A protein surface that mixes exposed hydrocarbon with charged and polar groups sets a binder a double problem: it must cover the greasy parts closely without stranding polar atoms that give up their water. The site considered here, on a DNA-binding protein from Streptococcus, is such a surface, with aromatic and leucine side chains on helices and aspartates in the adjoining loops. The binder is a nanobody. All structures and outcomes here are computed predictions, and none is an experimental measurement.

The target sequence: MLNIDKARKEKGVAIVDMADYLGVRAQTVSDKISGTYDFKFTEALALQQKFFPEYDLEYLFTKAVETA

The starting nanobody: QVQLVETGGGLVQAGGSLRLSCAASGRGSSTDIMAWFRQAPGTEREFVALILPGGRTYYADSVKGRFVISRDNDKNMAYLQMNSLKSEDTAIYYCGAVDSESLTVREFFHGKHYWGQGTQVTVSS

Predicted structure:
Amino acid sequence: MLNIDKARKEKGVAIVDMADYLGVRAQTVSDKISGTYDFKFTEALALQQKFFPEYDLEYLFTKAVETA
Amino acid sequence: QVQLVETGGGLVQAGGSLRLSCAASGRGSSTDIMAWFRQAPGTEREFVALILPGGRTYYADSVKGRFVISRDNDKNMAYLQMNSLKSEDTAIYYCGAVDSESLTVREFFHGKHYWGQGTQVTVSS
């Protein structure tokens, strides 16, 4: 699970809004957030600049640290 | 195979400016992402700025508003205009070029990439 999942929940950004912005299905974004597939760099940058400009790009697309 | 040559480094007083150049050769492509990273002694290499083929840019927070990245696709060159330099900007600056269509975020920040030899920037206070 990538840190962008935490960030979107903190900001109230829905997966469907991210998917609509990228022009893909919501499941595609969900699979990429979970780590099943990778975001292309251009997709990641587009999301960061549109929805998460205050977040670091690398942080958003790094796997979240698992808490016990 | 892409080769990268960084130039333009040197010694400058705090508050001054430098302009770095990156020449990419080998397969020179208008689809490459071009980027600058830097590394000071005893630290990890740090992202500075990037520019997509279409001109979209992204900057590290530490340089935002002070550095400007640009590119010349016809010459396969990237430039980093560094203004308002601070002593903490002292580092070896590395240029990178990677294909935007095949790259993931993780590969960009953590993978082995096409880096030059680097150019030293030293900011005296």

Residues are numbered sequentially along each chain, without an antibody numbering scheme. At the outset, the binder's I33, L50, L103, V105 and F108 gather around target F41. Its CDR2 loop lies against target L45 and Q49, while CDR3 reaches target D38 and E58. Each variant is made from, and compared with, the best design so far, called the working design.

## Variant 1: L103I+V105R+F109Y

The predicted effect of L103I+V105R+F109Y, all in CDR3, is negative. The original side chains cover target F41, F61, L57 and E58, but the variant cannot be placed reliably on the target. Putting a charged arginine where valine meets aromatic rings is a plausible cause, though the mutations are not tested separately.

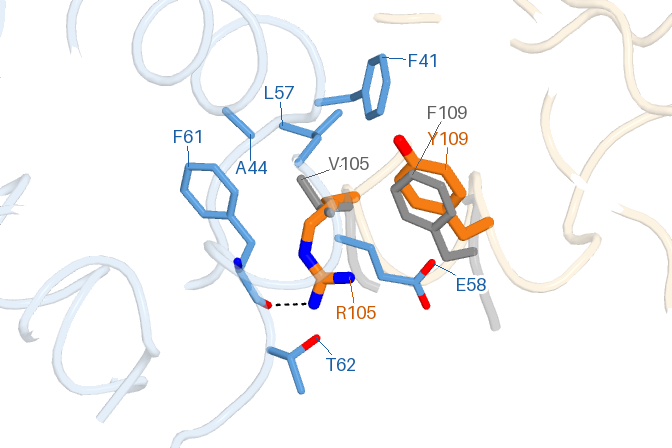
V105R and F109Y near target F41, L57, E58 and F61, with old side chains in gray, new ones in orange and target residues in blue. The close-ups each come from a single predicted structure, whose polar contacts are dashed; the text counts only contacts that most of the models share.

## Variant 2: L50V+L103Y+R106S

With L50V+L103Y+R106S, the predicted effect is strongly positive. V50 in CDR2 and Y103 in CDR3 still rest against target F41, and Y103 keeps the backbone hydrogen bond to it. Whereas R106 has no lasting contact, S106 hydrogen-bonds to target D38 through both side chain and backbone. Binder T104 also gains a bond to D38, and binder L52 and R56 extend to target T42 and A46.

Small hydroxyl groups suit a carboxylate, and tyrosine offers phenylalanine a broad face, but the credit cannot be divided. All three mutations enter the working design.

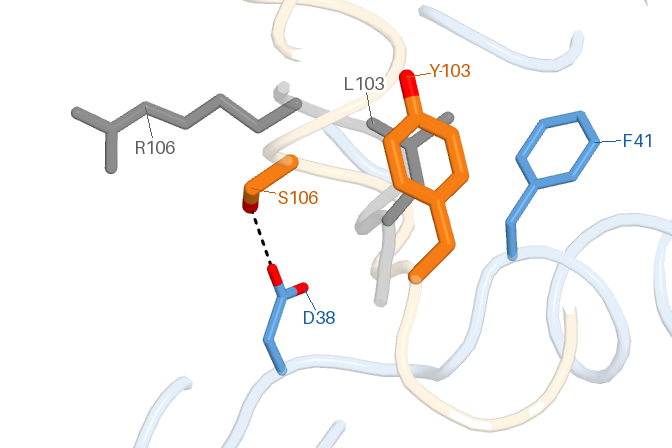
L103Y and R106S beside target D38 and F41.

## Variant 3: L52K

L52K in CDR2 has a large negative predicted effect. Leucine lies across target F41, T42 and L45, whereas lysine only grazes the latter two. Binder R56 slips off target L45 and A46, and a salt bridge between binder E101 and target K40 disappears. A charged amine probably sits poorly on this largely nonpolar patch.

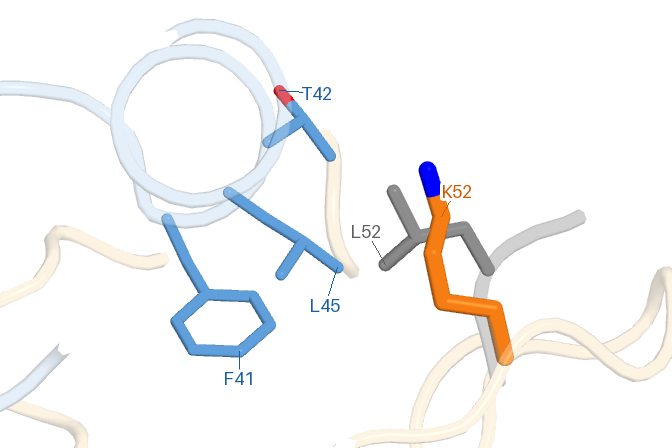
L52K with target F41, T42 and L45.

## Variant 4: I33Y+T57M+F108W

For I33Y+T57M+F108W, the predicted effect is strongly negative. In CDR1, residue 33 trades target F41 for T42. In CDR2, residue 57 loses its backbone hydrogen bond to target Q49. W108 in CDR3 stays on F41, but binder L52 leaves that ring and binder R56 leaves target L45 and A46. A new contact between binder F109 and target F61 does not compensate. The larger side chains may together crowd CDR2 out of place.

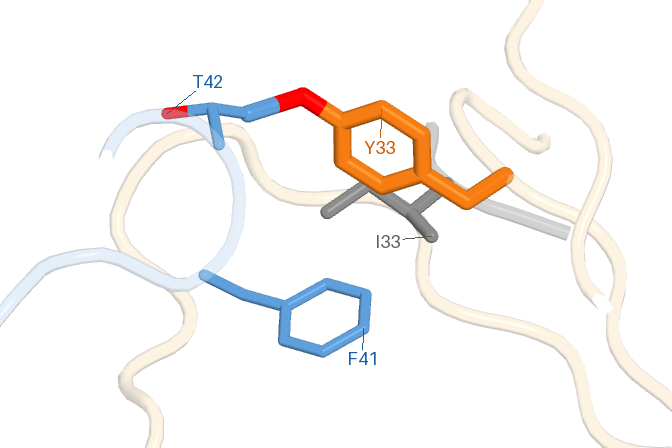
I33Y next to target F41 and T42.

## Variant 5: Y103W

Y103W gives a negative predicted effect. Tryptophan keeps the backbone bond to target F41 but loses tyrosine's packing against it. Farther along CDR3, T104 and the S106 backbone lose bonds to target D38, and V105 loses packing with target F39. The larger ring apparently fits less well and disturbs the loop.

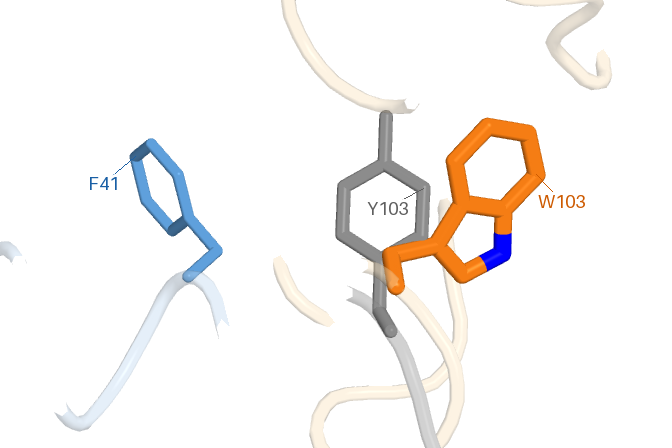
Y103W alongside target F41.

## Variant 6: F108L

The predicted effect of F108L is large and negative. Leucine still touches target F41, as phenylalanine does. However, binder T104 loses its hydrogen bond to target D38, and binder V105 loses its backbone bond and packing with target F39. This suggests that the phenyl ring also braces CDR3, which a smaller, branched side chain does less well.

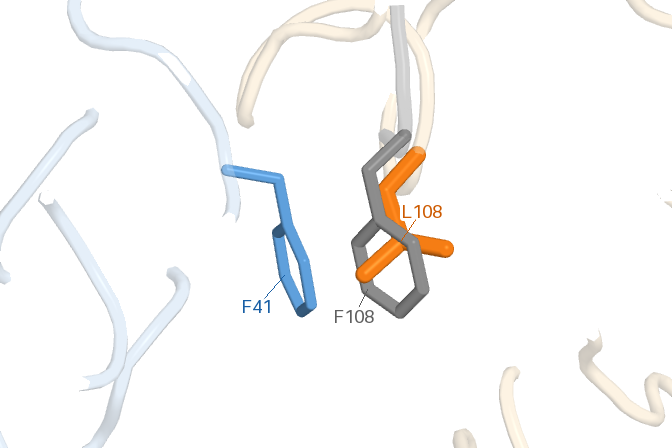
F108L and target F41.

## Variant 7: Y103N

Y103N is negative in its predicted effect. Asparagine preserves the backbone bond to target F41 without covering the ring. Binder H110 picks up a hydrogen bond and packing with target E58, but binder T104 loses its bond to target D38 and binder V105 parts from target F39. Since both a larger ring and a small amide lose the F41 packing, shape seems to matter at position 103.

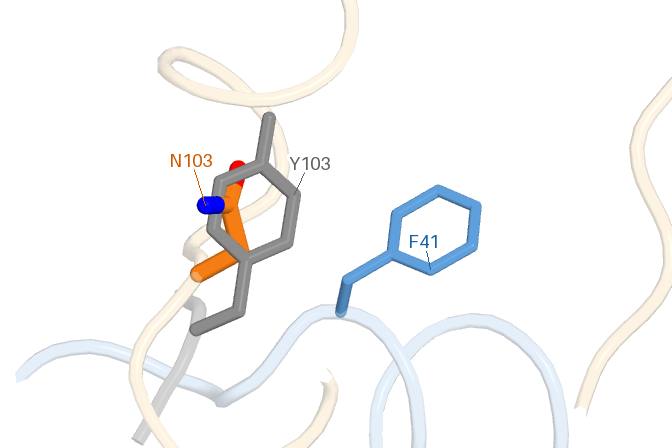
Y103N beside target F41.

## Variant 8: R56I

With R56I in CDR2, the predicted effect is negative. Arginine lies along target L45, A46 and Q49 and hydrogen-bonds to Q49. Isoleucine still meets L45 and Q49 but gives up A46 and the bond. The position appears to reward a long nonpolar stem ending in a hydrogen-bond donor.

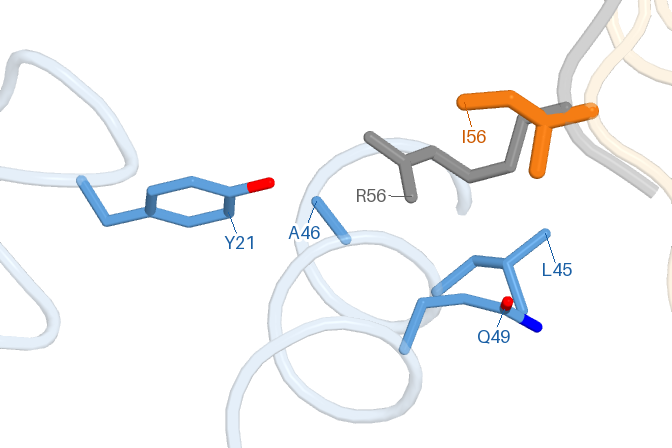
R56I near target L45, A46 and Q49.

## Variant 9: L52T

The predicted effect of L52T is about neutral, and the working design keeps leucine. Threonine retains the contact with target T42 while giving up F41 and L45. Those contacts are evidently dispensable here, so the penalty for lysine probably reflects its charge or length more than the loss of leucine.

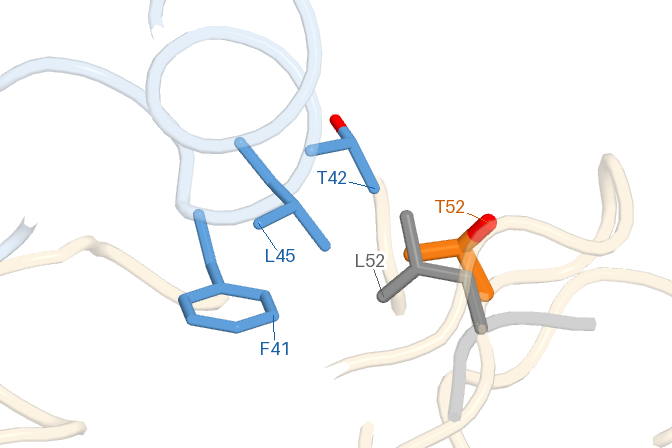
L52T with target F41, T42 and L45.

## Variant 10: L52G

L52G has a negative predicted effect. Glycine keeps none of leucine's contacts. Binder P53 now meets target T42 and binder Y58 bonds to target D56, but binder R56 loses its bond to target Q49, Y103 its packing on target F41, and T104 its bond to target D38. Some side chain at position 52, even a small one, seems to help seat the loops.

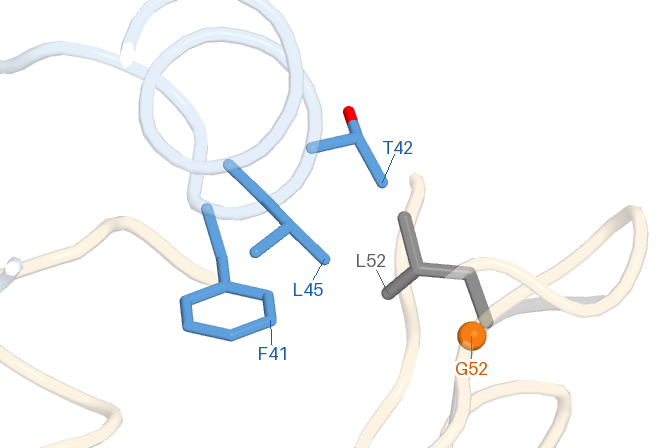
L52G facing target F41, T42 and L45.

## Variant 11: S106R+F108I+F109Y

Combining S106R+F108I+F109Y in CDR3 produces a strongly negative predicted effect. The replaced residues engage target D38, F41, L57 and E58, and without them no dependable binding arrangement emerges. Losing the ring at position 108 would fit the F108L result, but any of the mutations could contribute.

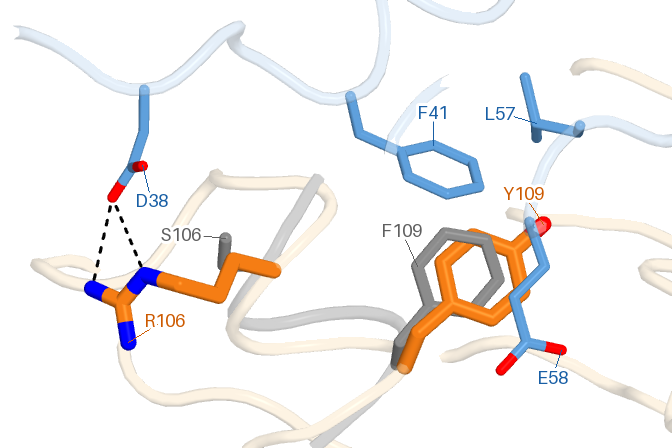
S106R and F109Y near target D38, F41, L57 and E58.

## Variant 12: H113F

For H113F in CDR3, the predicted effect is large and positive. Neither histidine nor phenylalanine makes lasting contact with the target. Binder F109 gains packing on target F61, while binder I33 leaves target F41 and the S106 backbone loses its bond to target D38. These shifts do not explain so large a gain, although phenylalanine may steady the loop from within the nanobody. H113F joins the working design.

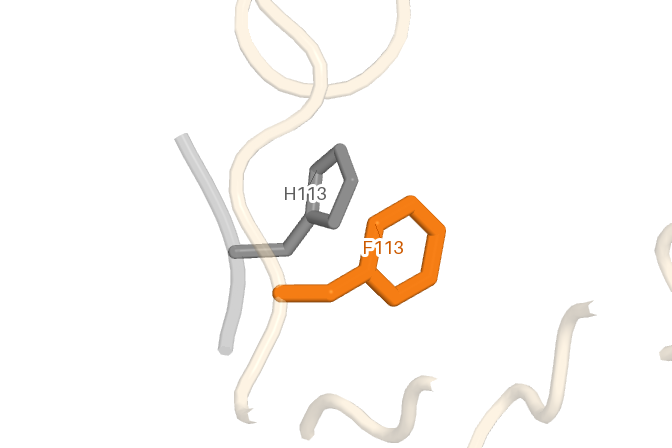
H113F, with no target residue close enough to be drawn.

## Variant 13: V105G

V105G carries a strongly negative predicted effect. Valine nestles among target F41, A44 and F61 while its backbone bonds to that of target F39. With glycine, the complex is no longer modelled with confidence. Removing the side chain probably both empties a hydrophobic recess and loosens the backbone.

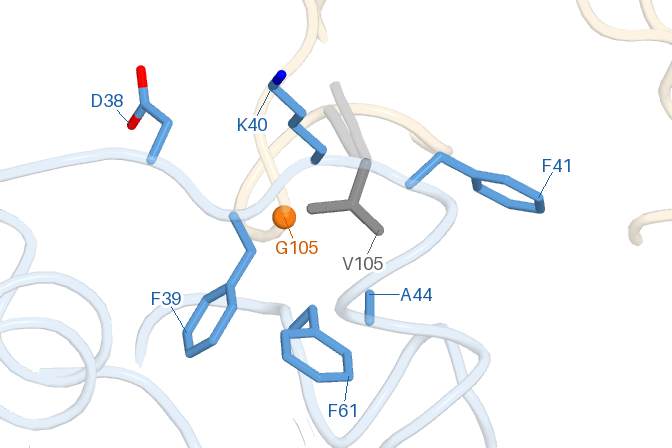
V105G amid target F39, F41, A44 and F61.

## Variant 14: R56H+Y58F+F109H

The predicted effect of R56H+Y58F+F109H is large and negative. In CDR2, H56 hardly reaches target Q49 and loses arginine's other contacts, while F58 covers target L45 and L57 as tyrosine does. In CDR3, H109 keeps target E58 but abandons L57 and F61. The lost contacts point toward the histidines, without isolating either.

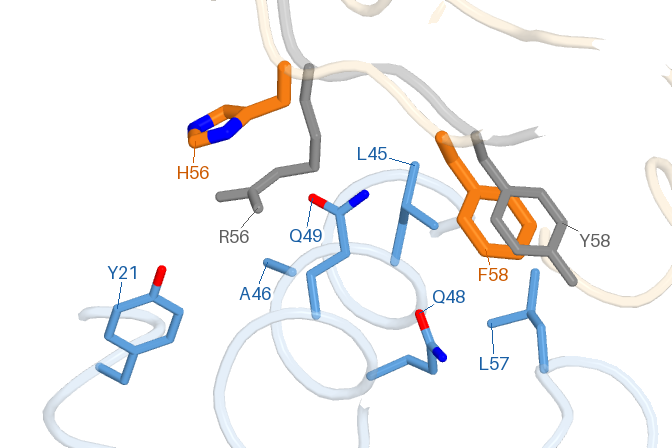
R56H and Y58F near target L45, A46, Q49 and L57.

## Variant 15: R56K+Y103F+T104A

R56K+Y103F+T104A yields a negative predicted effect. K56 retains the bond to target Q49 and packing on L45 but misses A46. F103 reproduces tyrosine's contacts with target F41. A104 still touches target D38 but has no hydroxyl to bond with it. Small losses may add up across these mostly conservative mutations.

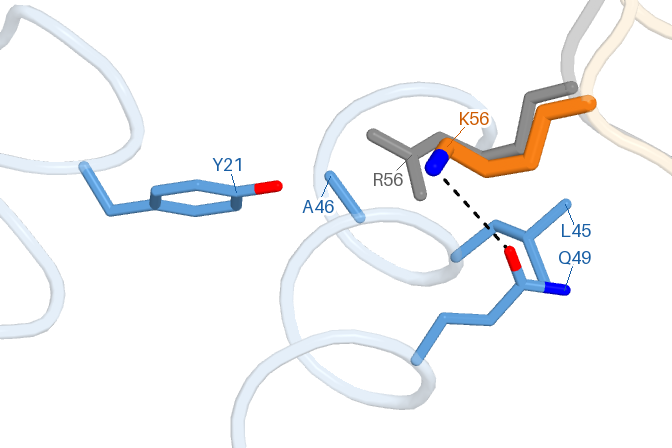
R56K with target L45, A46 and Q49.

## Variant 16: L52M+S106G+F109R

With L52M+S106G+F109R, the predicted effect is negative. M52 matches leucine's contacts, and G106 bonds to target D38 through its backbone in place of serine's hydroxyl. R109 exchanges packing on target L57, E58 and F61 for a hydrogen bond to the F61 backbone, and binder V105 withdraws from target F41 and A44. Lost nonpolar coverage is a likely cause, though no mutation can be singled out.

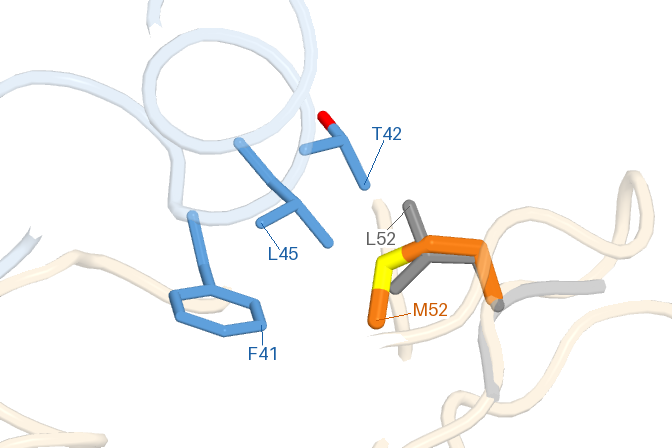
L52M against target F41, T42 and L45.

## What the target asks of a binder

The best design, from variant 12, carries L50V+L103Y+R106S+H113F. It is predicted to be far better than the start, with a confidently modelled interface.

Its sequence: QVQLVETGGGLVQAGGSLRLSCAASGRGSSTDIMAWFRQAPGTEREFVAVILPGGRTYYADSVKGRFVISRDNDKNMAYLQMNSLKSEDTAIYYCGAVDSESYTVSEFFHGKFYWGQGTQVTVSS

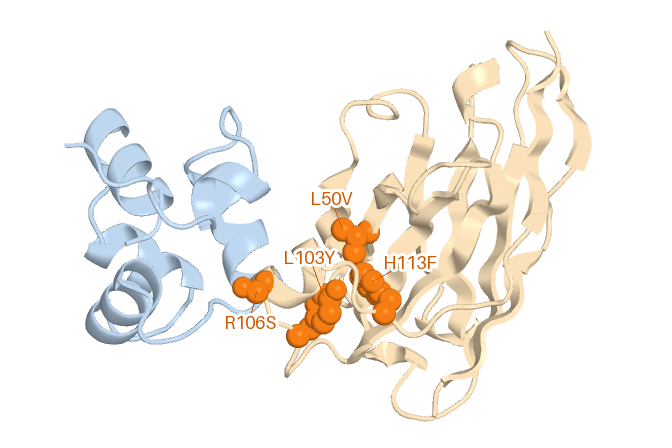
The final complex, with the target in pale blue, the binder in pale orange and side chains that differ from the start as orange spheres.

The predictions favor a fitted nonpolar shell around target F41, formed by binder V50, L52, Y103, V105 and F108. Valine is favored over glycine at position 105, phenylalanine over leucine at 108, and tyrosine over tryptophan or asparagine at 103. Position 52 accepts leucine or the smaller threonine. Binder Y58 and F109 extend the cover over target L45, L57 and F61.

Around this core, the predictions favor well-placed hydrogen bonds. The backbones of binder residues 103 and 105 pair with target F41 and F39, the hydroxyls of T104 and S106 face target D38, and binder R56 and the T57 backbone hold target Q49. Phenylalanine is preferred to histidine at binder position 113, despite having no steady target contact. Binder framework residue D61 remains close to target D56, a pairing of like charges that no variant tests.

The changes to avoid, by these predictions, are lysine at binder position 52, glycine at 52 or 105, isoleucine at 56, and substitutions that keep a local contact while pulling CDR3 away from target D38 and F39.